The target is the sulfur carrier subunit of molybdopterin synthase from Arenicella, a small protein involved in making the molybdenum cofactor. Its binding site combines a helical surface with the neighboring loops, and the binder is an antibody Fv made of a VH and a VL chain.

Target sequence: MIKVRLFAHLRELAGTDTLEIPIGVMRTTGDLLDGLTPYAPSALIEALDDQSAMISVDQRYAGWEAPLHDGAEVGILPPVSGG

Starting Fv: VH: DVQLQESGPSLVKPSQTLSLTCSVTGDLKRIKGWSWIRKFPGNRLEYMGYVYENGDTGYNPSLKSRISITRDTSKNQYYLDLNSVTTEDTATYYCANYFHHYWGQGTLVTVSA VL: DIVLTQSPATLSVTPGNSVSLSCRASQSVDKLLHWYQQKSHESPRLLIKYIDQRESGIPSRFSGSGSGTDFTLSINSVETEDFGMYFCQQLFTEPVTFGGGTKLEIK

Co-folded model of the target and the binder:
Amino acid sequence: MIKVRLFAHLRELAGTDTLEIPIGVMRTTGDLLDGLTPYAPSALIEALDDQSAMISVDQRYAGWEAPLHDGAEVGILPPVSGG
Amino acid sequence: DVQLQESGPSLVKPSQTLSLTCSVTGDLKRIKGWSWIRKFPGNRLEYMGYVYENGDTGYNPSLKSRISITRDTSKNQYYLDLNSVTTEDTATYYCANYFHHYWGQGTLVTVSA
Amino acid sequence: DIVLTQSPATLSVTPGNSVSLSCRASQSVDKLLHWYQQKSHESPRLLIKYIDQRESGIPSRFSGSGSGTDFTLSINSVETEDFGMYFCQQLFTEPVTFGGGTKLEIK
């Protein structure tokens, strides 16, 4: 299982501050959109589609090309310069 | 859109290496990896393995000692090598993206003396 | 390996009638189950992803349901173009596995 923590307005889009999803065949943070699809509202998926959000893995900045492991804690934060 | 096409020999002799190429075109921006799947006579599908864009690979344990999947990113080509084939490796071979949304049209490979 | 058991192996139906195809997993695959259609001489085509999410361009007569270990593909008012093989697939754990398939044929 991967624990996904959502911050700021992303919590409203998800309807929760935390999601737990199976790692399945995900290998990197770039796979998160696919992995979140069955567990998150479409509004959240659409907001994340351009990959502008900041991604952390185990409380360290990771970006969208970082390895994922089973049991990881993923943080998703809005980009710092939202207008 | 993503388009995939398999190429390679249609006949391979037992004990030889089966070598196939997957050529890919289209919008590859969100595609992170490529996989090979085969369909045996009798309609059974078997996932063979993958190669990721960074070069990482993973193989079905049933094939682990015989299979190699590689890539040439400059040509957008991905390769399957299956060593020491037997008649039981006769199948239609497909390449697909990692999450299997896009599939090639498949190529029949017969292993026969 | 997770075994996916599809039933029936062959399903004969008169066009216009509705059918349900079963896929049962040897352990929970959560929501990570897809359905594919494969007609003669064609590649597999993704119909339904994540149990019940119809892929773009797939007719609304196709629907999916289920959870955990028991999954169903339903086809309302089967059309002649629907005849062929149907496979379920799990992406919950490696290796990725497919069901043995159900052949849908004209009665």
């Amino acid at each position: 299982m991967i624990k996904v923590r959502l911050f700021a307005h992303l919590r409203e889009l998800a309807g929760t501050d935390t999601l737990e999803i199976p790692i399945g065949v995900m290998r990197t943070t770039g796979d998160l959109l696919d992995g979140l699809t069955p567990y998150a509202p479409s509004a959240l998926i659409e907001a994340l589609d351009d990959q502008s959000a900041m991604i952390s893995v185990d409380q360290r900045y990771a970006g969208w090309e970082a390895p994922l492991h089973d049991g990881a804690e993923v943080g998703i934060l809005p980009p710092v310069s939202g207008g | 859109d993503v388009q995939l096409q398999e190429s390679g020999p249609s006949l391979v002799k037992p004990s030889q290496t089966l070598s196939l190429t997957c050529s890919v075109t289209g919008d590859l921006k969100r595609i992170k990896g490529w996989s090979w799947i085969r369909k045996f006579p009798g309609n059974r599908l078997e996932y063979m393995g993958y190669v990721y864009e960074n070069g990482d690979t993973g193989y079905n344990p049933s094939l682990k000692s015989r299979i190699s999947i590689t890539r040439d990113t400059s040509k957008n080509q991905y390769y399957l090598d299956l060593n020491s084939v037997t008649t039981e490796d006769t199948a239609t071979y497909y390449c697909a993206n990692y999450f299997h949304h896009y599939w090639g049209q498949g190529t029949l490979v017969t292993v026969s003396a | 390996d997770i075994v996916l058991t599809q039933s029936p192996a062959t399903l004969s139906v008169t066009p216009g009638n509705s059918v349900s195809l079963s896929c049962r997993a040897s352990q929970s695959v959560d929501k990570l189950l897809h359905w594919y259609q494969q007609k003669s001489h064609e590649s597999p085509r993704l119909l339904i992803k994540y149990i019940d999410q119809r892929e773009s361009g797939i007719p609304s007569r196709f629907s999916g349901s289920g959870s955990g270990t028991d999954f169903t593909l339903s086809i309302n008012s089967v059309e002649t173009e629907d005849f062929g093989m149907y496979f379920c697939q799990q992406l919950f754990t490696e290796p990725v596995t497919f069901g043995g398939g159900t052949k849908l044929e004209i009665k």

All structures and binding effects here are computed estimates that only experiments could confirm. Positions are numbered sequentially along each chain, with no antibody numbering scheme. Binder residues carry a VH or VL label, and unlabeled residues belong to the target.

On the target, a loop running through P22, V25, R27 and T28 leads into a helix carrying G30, D31, D34 and T37, followed by P38 and Y39. D49, Q51 and E65 lie toward one edge. At the start, VH mostly covers R27 and the acidic residues, VL covers the prolines and Y39, and the chains meet at V25. Each variant is compared with the baseline, the best design so far, which is initially the starting Fv.

Changing I to F at VH position 31 is expected to leave affinity about the same. This CDR-H1 residue makes no steady contact with the target as either isoleucine or phenylalanine, so the added ring seems to have nothing to offer. The baseline stays as it is.

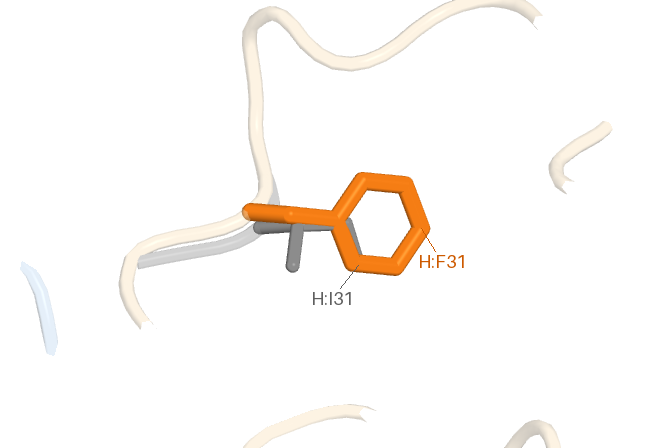
The I to F mutation at VH 31 has no target residue near enough to draw; these close-ups show the old side chain in gray, the new one in orange and any target residues in blue. Here and below, any dashes link polar atoms that lie close in one sampled model; a bond that most other predictions lack is treated as absent in the text.

With Y to F at VH position 52, the predicted interface becomes weaker. The CDR-H2 tyrosine lies against R27 and T28 and hydrogen bonds to D31, whereas phenylalanine keeps only the contact with R27. The side chains differ by just a hydroxyl, which suggests that the bond to D31 also helps seat the ring. The tyrosine stays.

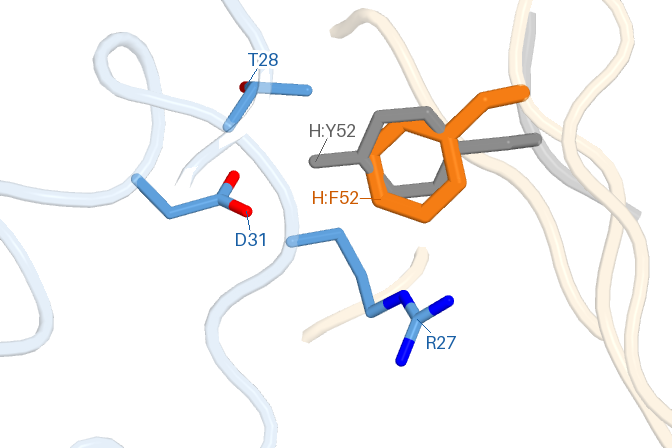
Y to F at VH 52, shown with target residues R27, T28 and D31.

According to the prediction, the variant with I to V at VL position 51 binds much like the baseline. Neither side chain has a lasting contact with the target from this spot in CDR-L2, so trimming one carbon plausibly goes unnoticed. The mutation is not kept.

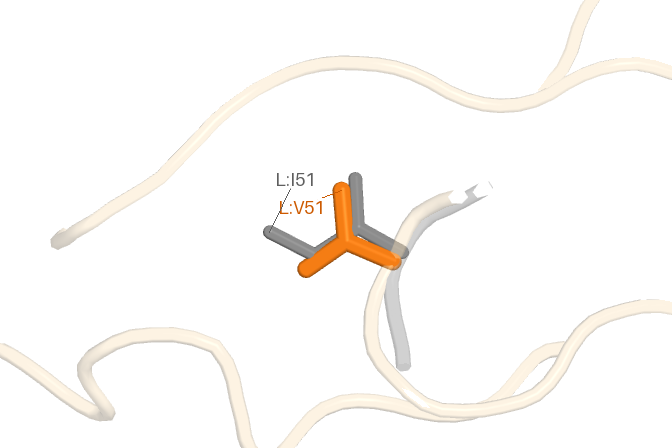
I to V at VL 51, with no target residue close enough to appear.

Next door, Y to R at VL position 50 makes the modelled binding far worse. The tyrosine hydrogen bonds to the backbone of D34 and rests against T37 and P38. With arginine, the complex cannot be placed reliably, so there are no new contacts to interpret. A flexible, charged chain may be a poor substitute for a flat ring against proline, and the mutation is dropped.

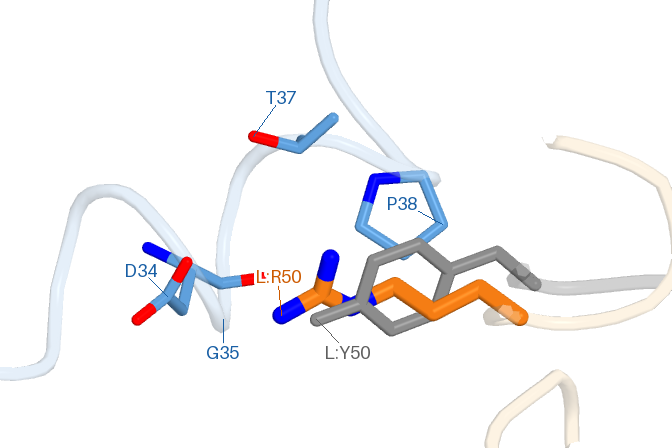
Y to R at VL 50, alongside target residues D34, G35, T37 and P38.

The variant with D to L at VL position 30 seems, in the model, to bind less strongly than the baseline. This CDR-L1 aspartate touches P22 and Y39 and hydrogen bonds to the latter. Leucine still reaches P22, but it has no polar group and loses Y39 altogether, which probably accounts for the decline. The aspartate remains.

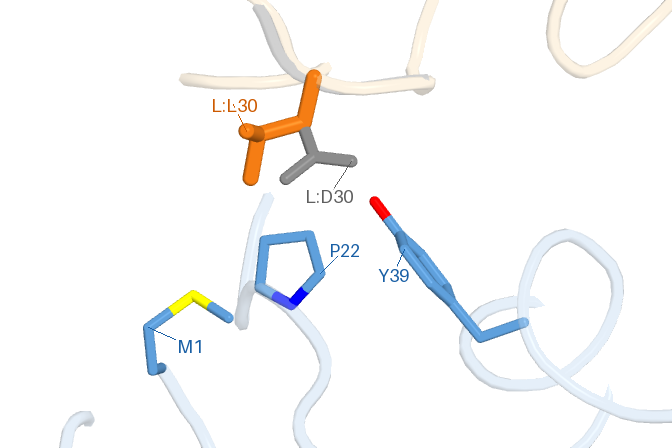
D to L at VL 30, with target residues M1, P22 and Y39.

Changing K to L at VH position 32 is expected to lower affinity. The CDR-H1 lysine only grazes D31 and E65, while leucine settles against G30. Elsewhere, R27 trades its salt bridge with VH D56 for one with VL E94 and loses contact with VH Y98. Even a loosely placed positive charge may be useful in these acidic surroundings, so the loss of charge is a plausible cause. The lysine stays for now.

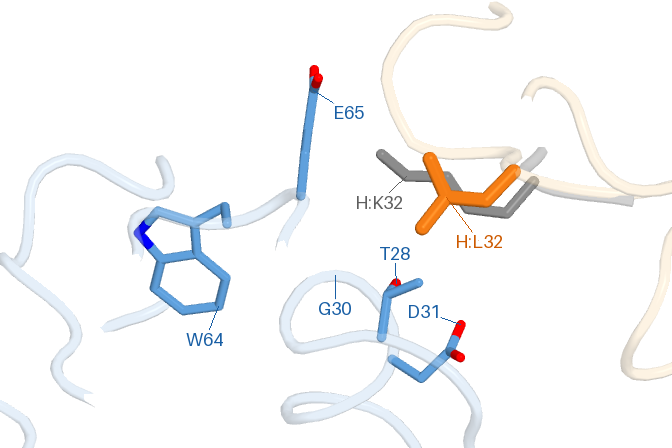
K to L at VH 32, among target residues T28, G30, D31, W64 and E65.

Under Y to D at VL position 50, the computed interface weakens. Aspartate touches P38, but the contact with T37 and the hydrogen bond to the D34 backbone are gone. With both a positive and a negative replacement faring poorly, the position appears to depend on the shape and reach of tyrosine, which is retained.

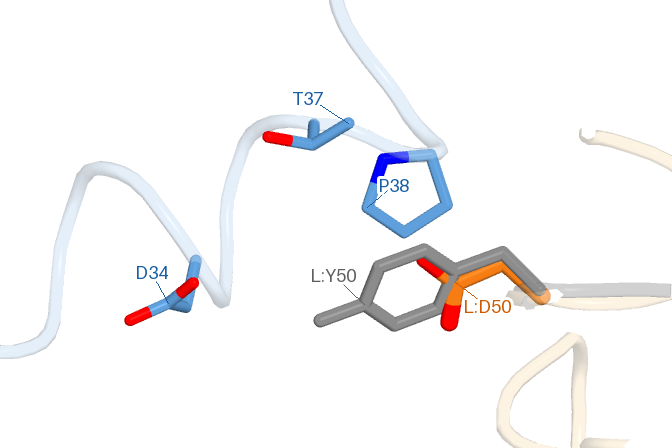
Y to D at VL 50, next to target residues D34, T37 and P38.

The prediction for K to R at VH position 32 is that it binds better than the baseline. Where lysine merely brushes D31 and E65, arginine lies against G30 and hydrogen bonds to Q51, and VH Y52 gains packing against D31. Leucine also reaches G30, so that contact alone is an unlikely explanation. Arginine probably helps by keeping the positive charge while adding reach and hydrogen bond donors. This variant becomes the baseline.

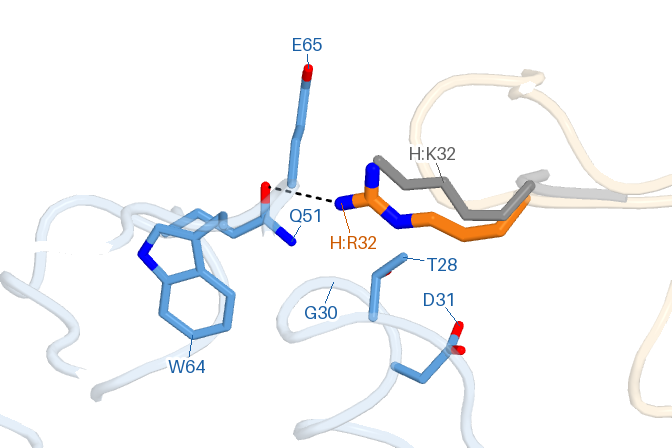
K to R at VH 32, with target residues T28, G30, D31, Q51, W64 and E65.

Swapping Y to V at VH position 52 makes the Fv a poorer binder in the prediction. In the current baseline, the tyrosine covers R27, T28 and D31 and hydrogen bonds to T28 and D31. Valine scarcely reaches R27, which again switches its salt bridge from VH D56 to VL E94. A short, nonpolar side chain apparently cannot span this stretch, and the baseline is unchanged.

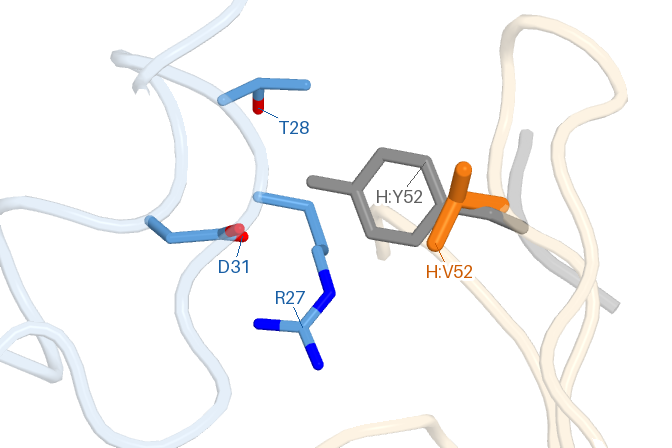
Y to V at VH 52, beside target residues R27, T28 and D31.

It seems from the model that the variant with R to E at VH position 32 binds far less strongly. The G30 contact and Q51 hydrogen bond give way to a negative charge close to D31, and VH Y52 loses its packing against that same aspartate. Repulsion is the likely reason, and it fits the series at this position: positive side chains do best, the neutral one worse and the negative one worst. Arginine stays.

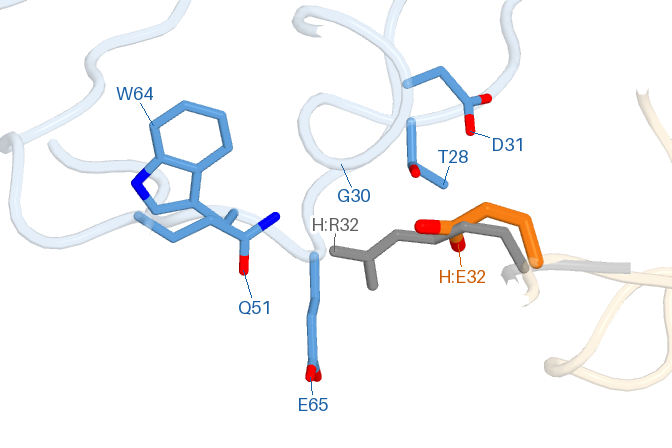
R to E at VH 32, surrounded by target residues T28, G30, D31, Q51, W64 and E65.

The mutation F to R at VH position 99 is expected to leave affinity roughly intact. The CDR-H3 phenylalanine sits against V25, D31 and D34. Arginine forms salt bridges with D31 and D34 and still leans on D34, but it gives up V25, and VH Y52 loses its packing against D31. The new charge pairs may simply offset the lost packing and the cost of pulling charged groups out of water. The baseline keeps phenylalanine.

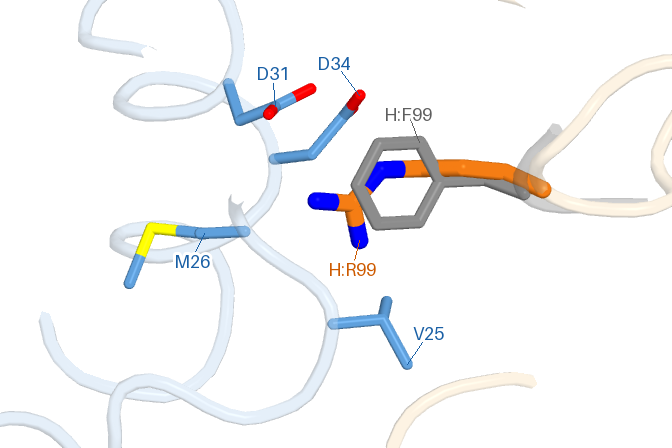
F to R at VH 99, with target residues V25, M26, D31 and D34.

With D to S at VL position 30, the modelled interface is neither clearly stronger nor weaker. Serine gives up the aspartate's packing against P22 and Y39 but preserves the hydrogen bond to Y39, and VL K31 adds a backbone hydrogen bond to that residue. Set beside leucine, this suggests that a polar partner for Y39 matters more than negative charge. The mutation is not carried forward.

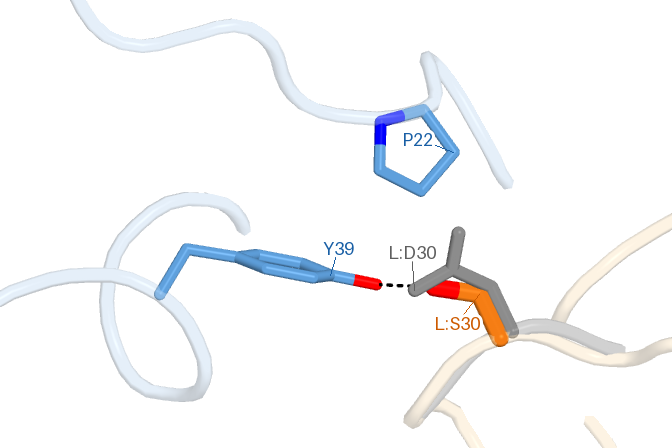
D to S at VL 30, near target residues P22 and Y39.

According to the prediction, the variant with K to W at VL position 31 binds far worse than the baseline. The lysine runs along P38 and Y39 and hydrogen bonds to the P38 backbone. Tryptophan yields no trustworthy model of the complex, so the cause is uncertain, though a bulky, rigid ring may not fit where a slender chain does. Lysine is kept.

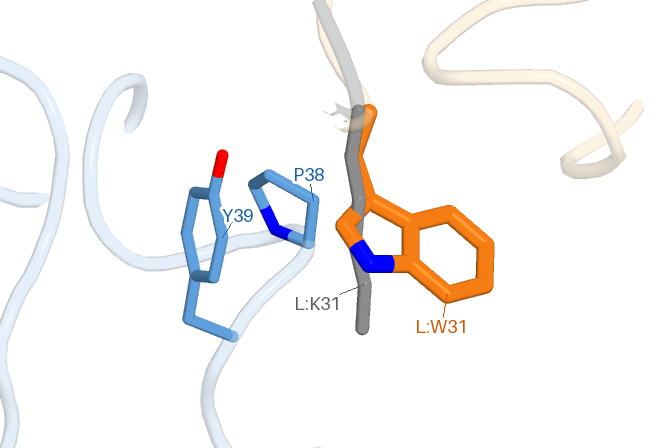
K to W at VL 31, shown with target residues P38 and Y39.

Mutating L to F at VL position 32 worsens the predicted binding. Leucine touches only P22, and phenylalanine extends this to P38 and Y39. However, VL D30 loses its packing against P22 and Y39, and VH Y52 loses its packing against D31. The larger ring may be gaining contact at the expense of the surrounding fit, and leucine stays.

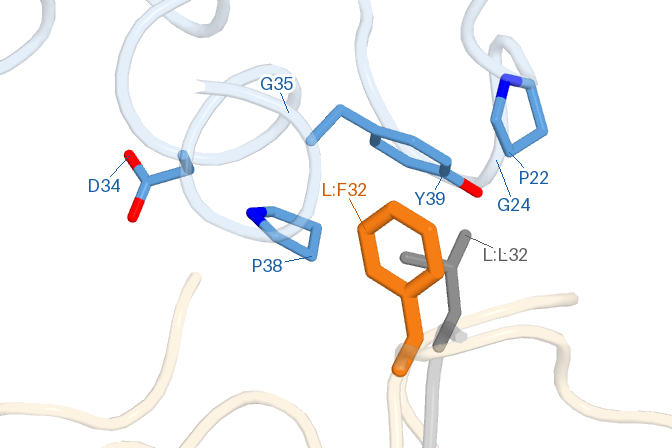
L to F at VL 32, among target residues P22, G24, D34, G35, P38 and Y39.

The variant with Y to H at VH position 98 appears in the model to bind more strongly than the baseline. Histidine preserves this CDR-H3 position's contact with V25 and hydrogen bond to its backbone, while letting go of R27. Around it, VH R32 gains a salt bridge with E65, VH F99 reaches M26, and R27 pairs with VL E94 in place of VH D56. VH Y52 loses its hydrogen bond to T28. The smaller ring may let the interface settle more favorably, though no single contact can be credited. This is the new baseline, carrying both VH R32 and VH H98.

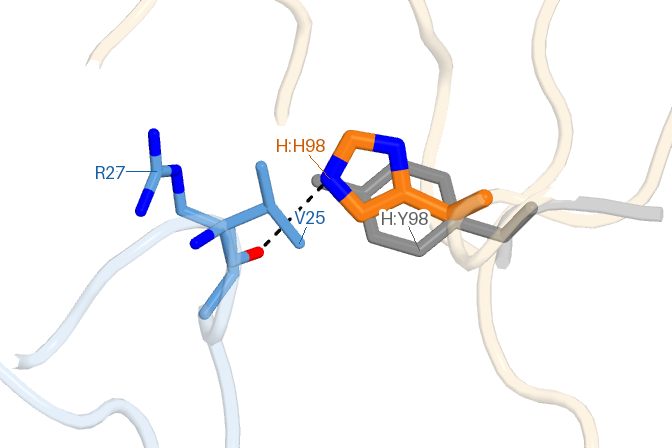
Y to H at VH 98, with target residues V25 and R27.

On this baseline, L to F at VL position 32 is expected to lower affinity. Phenylalanine adds Y39 to the leucine's contact with P22, and VL L91 gains a hydrogen bond from its backbone to that of V25. These contacts do not explain the decline, but the same result in two backgrounds argues for keeping leucine.

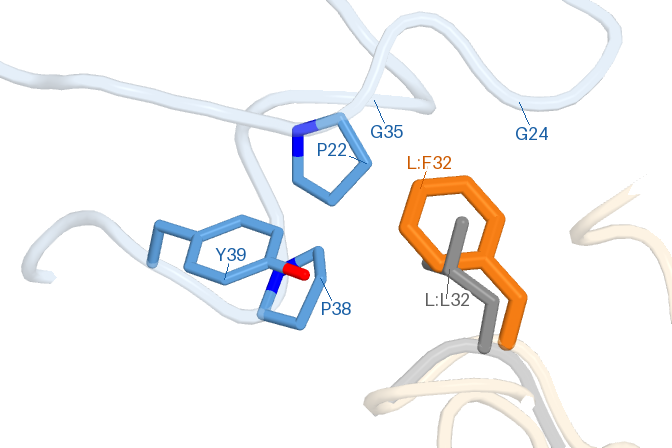
L to F at VL 32 in the VH H98 background, with target residues P22, G24, G35, P38 and Y39.

Under E to L at VL position 94, the predicted interface stays about as strong. The CDR-L3 glutamate's salt bridge with R27 is replaced by a leucine contact with V25, and VH R32 slips off G30. Meanwhile VH D56 resumes its salt bridge with R27, which suggests that either chain can supply the acidic partner. The baseline keeps glutamate.

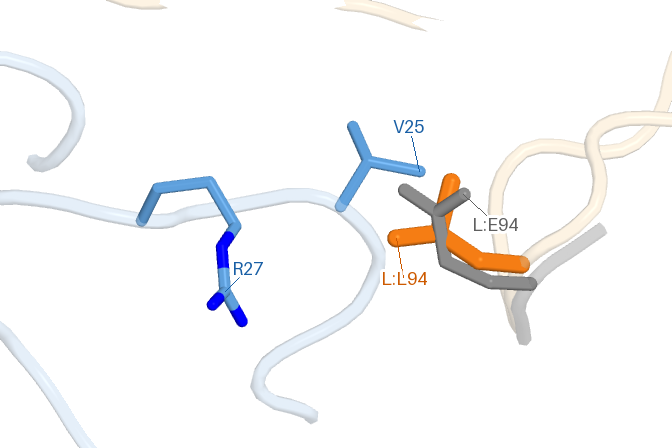
E to L at VL 94, beside target residues V25 and R27.

The prediction has the variant with Y to W at VH position 52 binding far worse than the baseline. Tryptophan still lies against R27 and D31, but it loses the tyrosine's T28 contact and hydrogen bond to D31, and VH F99 parts from M26. Every replacement tried here loses that hydrogen bond, and tryptophan's bulk may add a poor fit. The tyrosine is retained.

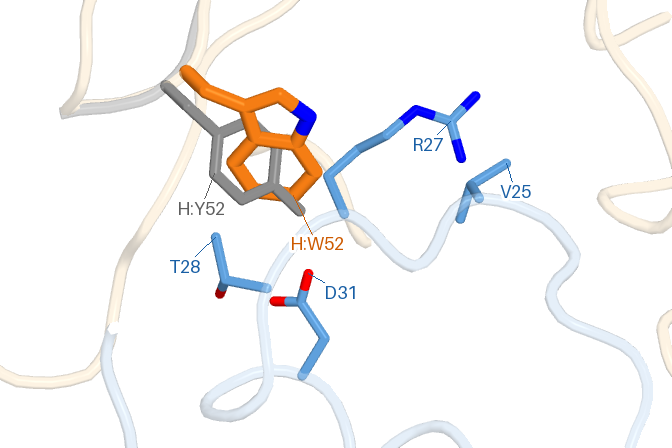
Y to W at VH 52, with target residues V25, R27, T28 and D31.

The best design overall therefore carries two VH mutations, K to R at position 32 and Y to H at position 98. It is predicted to bind far better than the starting Fv, and its interface is modelled with confidence.

Final Fv: VH: DVQLQESGPSLVKPSQTLSLTCSVTGDLKRIRGWSWIRKFPGNRLEYMGYVYENGDTGYNPSLKSRISITRDTSKNQYYLDLNSVTTEDTATYYCANHFHHYWGQGTLVTVSA VL: DIVLTQSPATLSVTPGNSVSLSCRASQSVDKLLHWYQQKSHESPRLLIKYIDQRESGIPSRFSGSGSGTDFTLSINSVETEDFGMYFCQQLFTEPVTFGGGTKLEIK

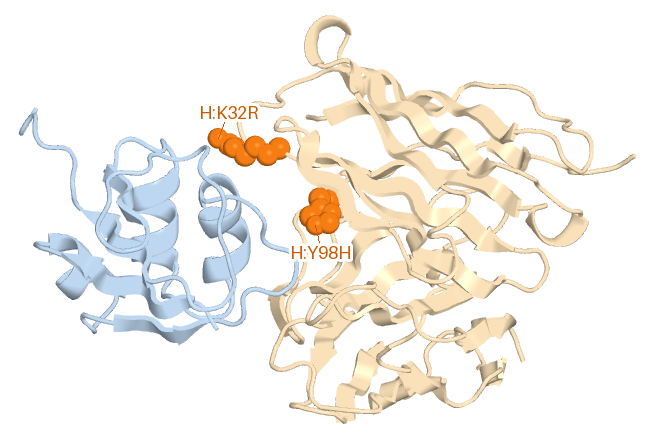
The whole final complex, with the target in pale blue, the binder in pale orange and the side chains that differ from the start as orange spheres.

The predictions favor a binder that meets the acidic edge of this site with positive charge. Arginine at VH 32 reaches G30, Q51 and E65, while VH R30, which was never varied, pairs with D49. In the middle, they favor tyrosine at VH 52 to cover R27 and T28 and hydrogen bond to D31, and a compact histidine at VH 98 to engage the V25 backbone. VH 99 accepts phenylalanine or arginine. R27 also contacts VH Y50 and can take an acidic partner from VL 94 or VH 56.

Around P22, P38 and Y39, the preferred set is tyrosine at VL 50, slender lysine at VL 31, leucine at VL 32 and a small polar residue at VL 30 that can hydrogen bond to Y39. The predictions argue against leucine and especially glutamate at VH 32, against leucine at VL 30, against charged replacements at VL 50, and against giving up the hydroxyl at VH 52. They also discourage extra aromatic bulk at VH 52, VL 31 and VL 32, even where it adds contacts.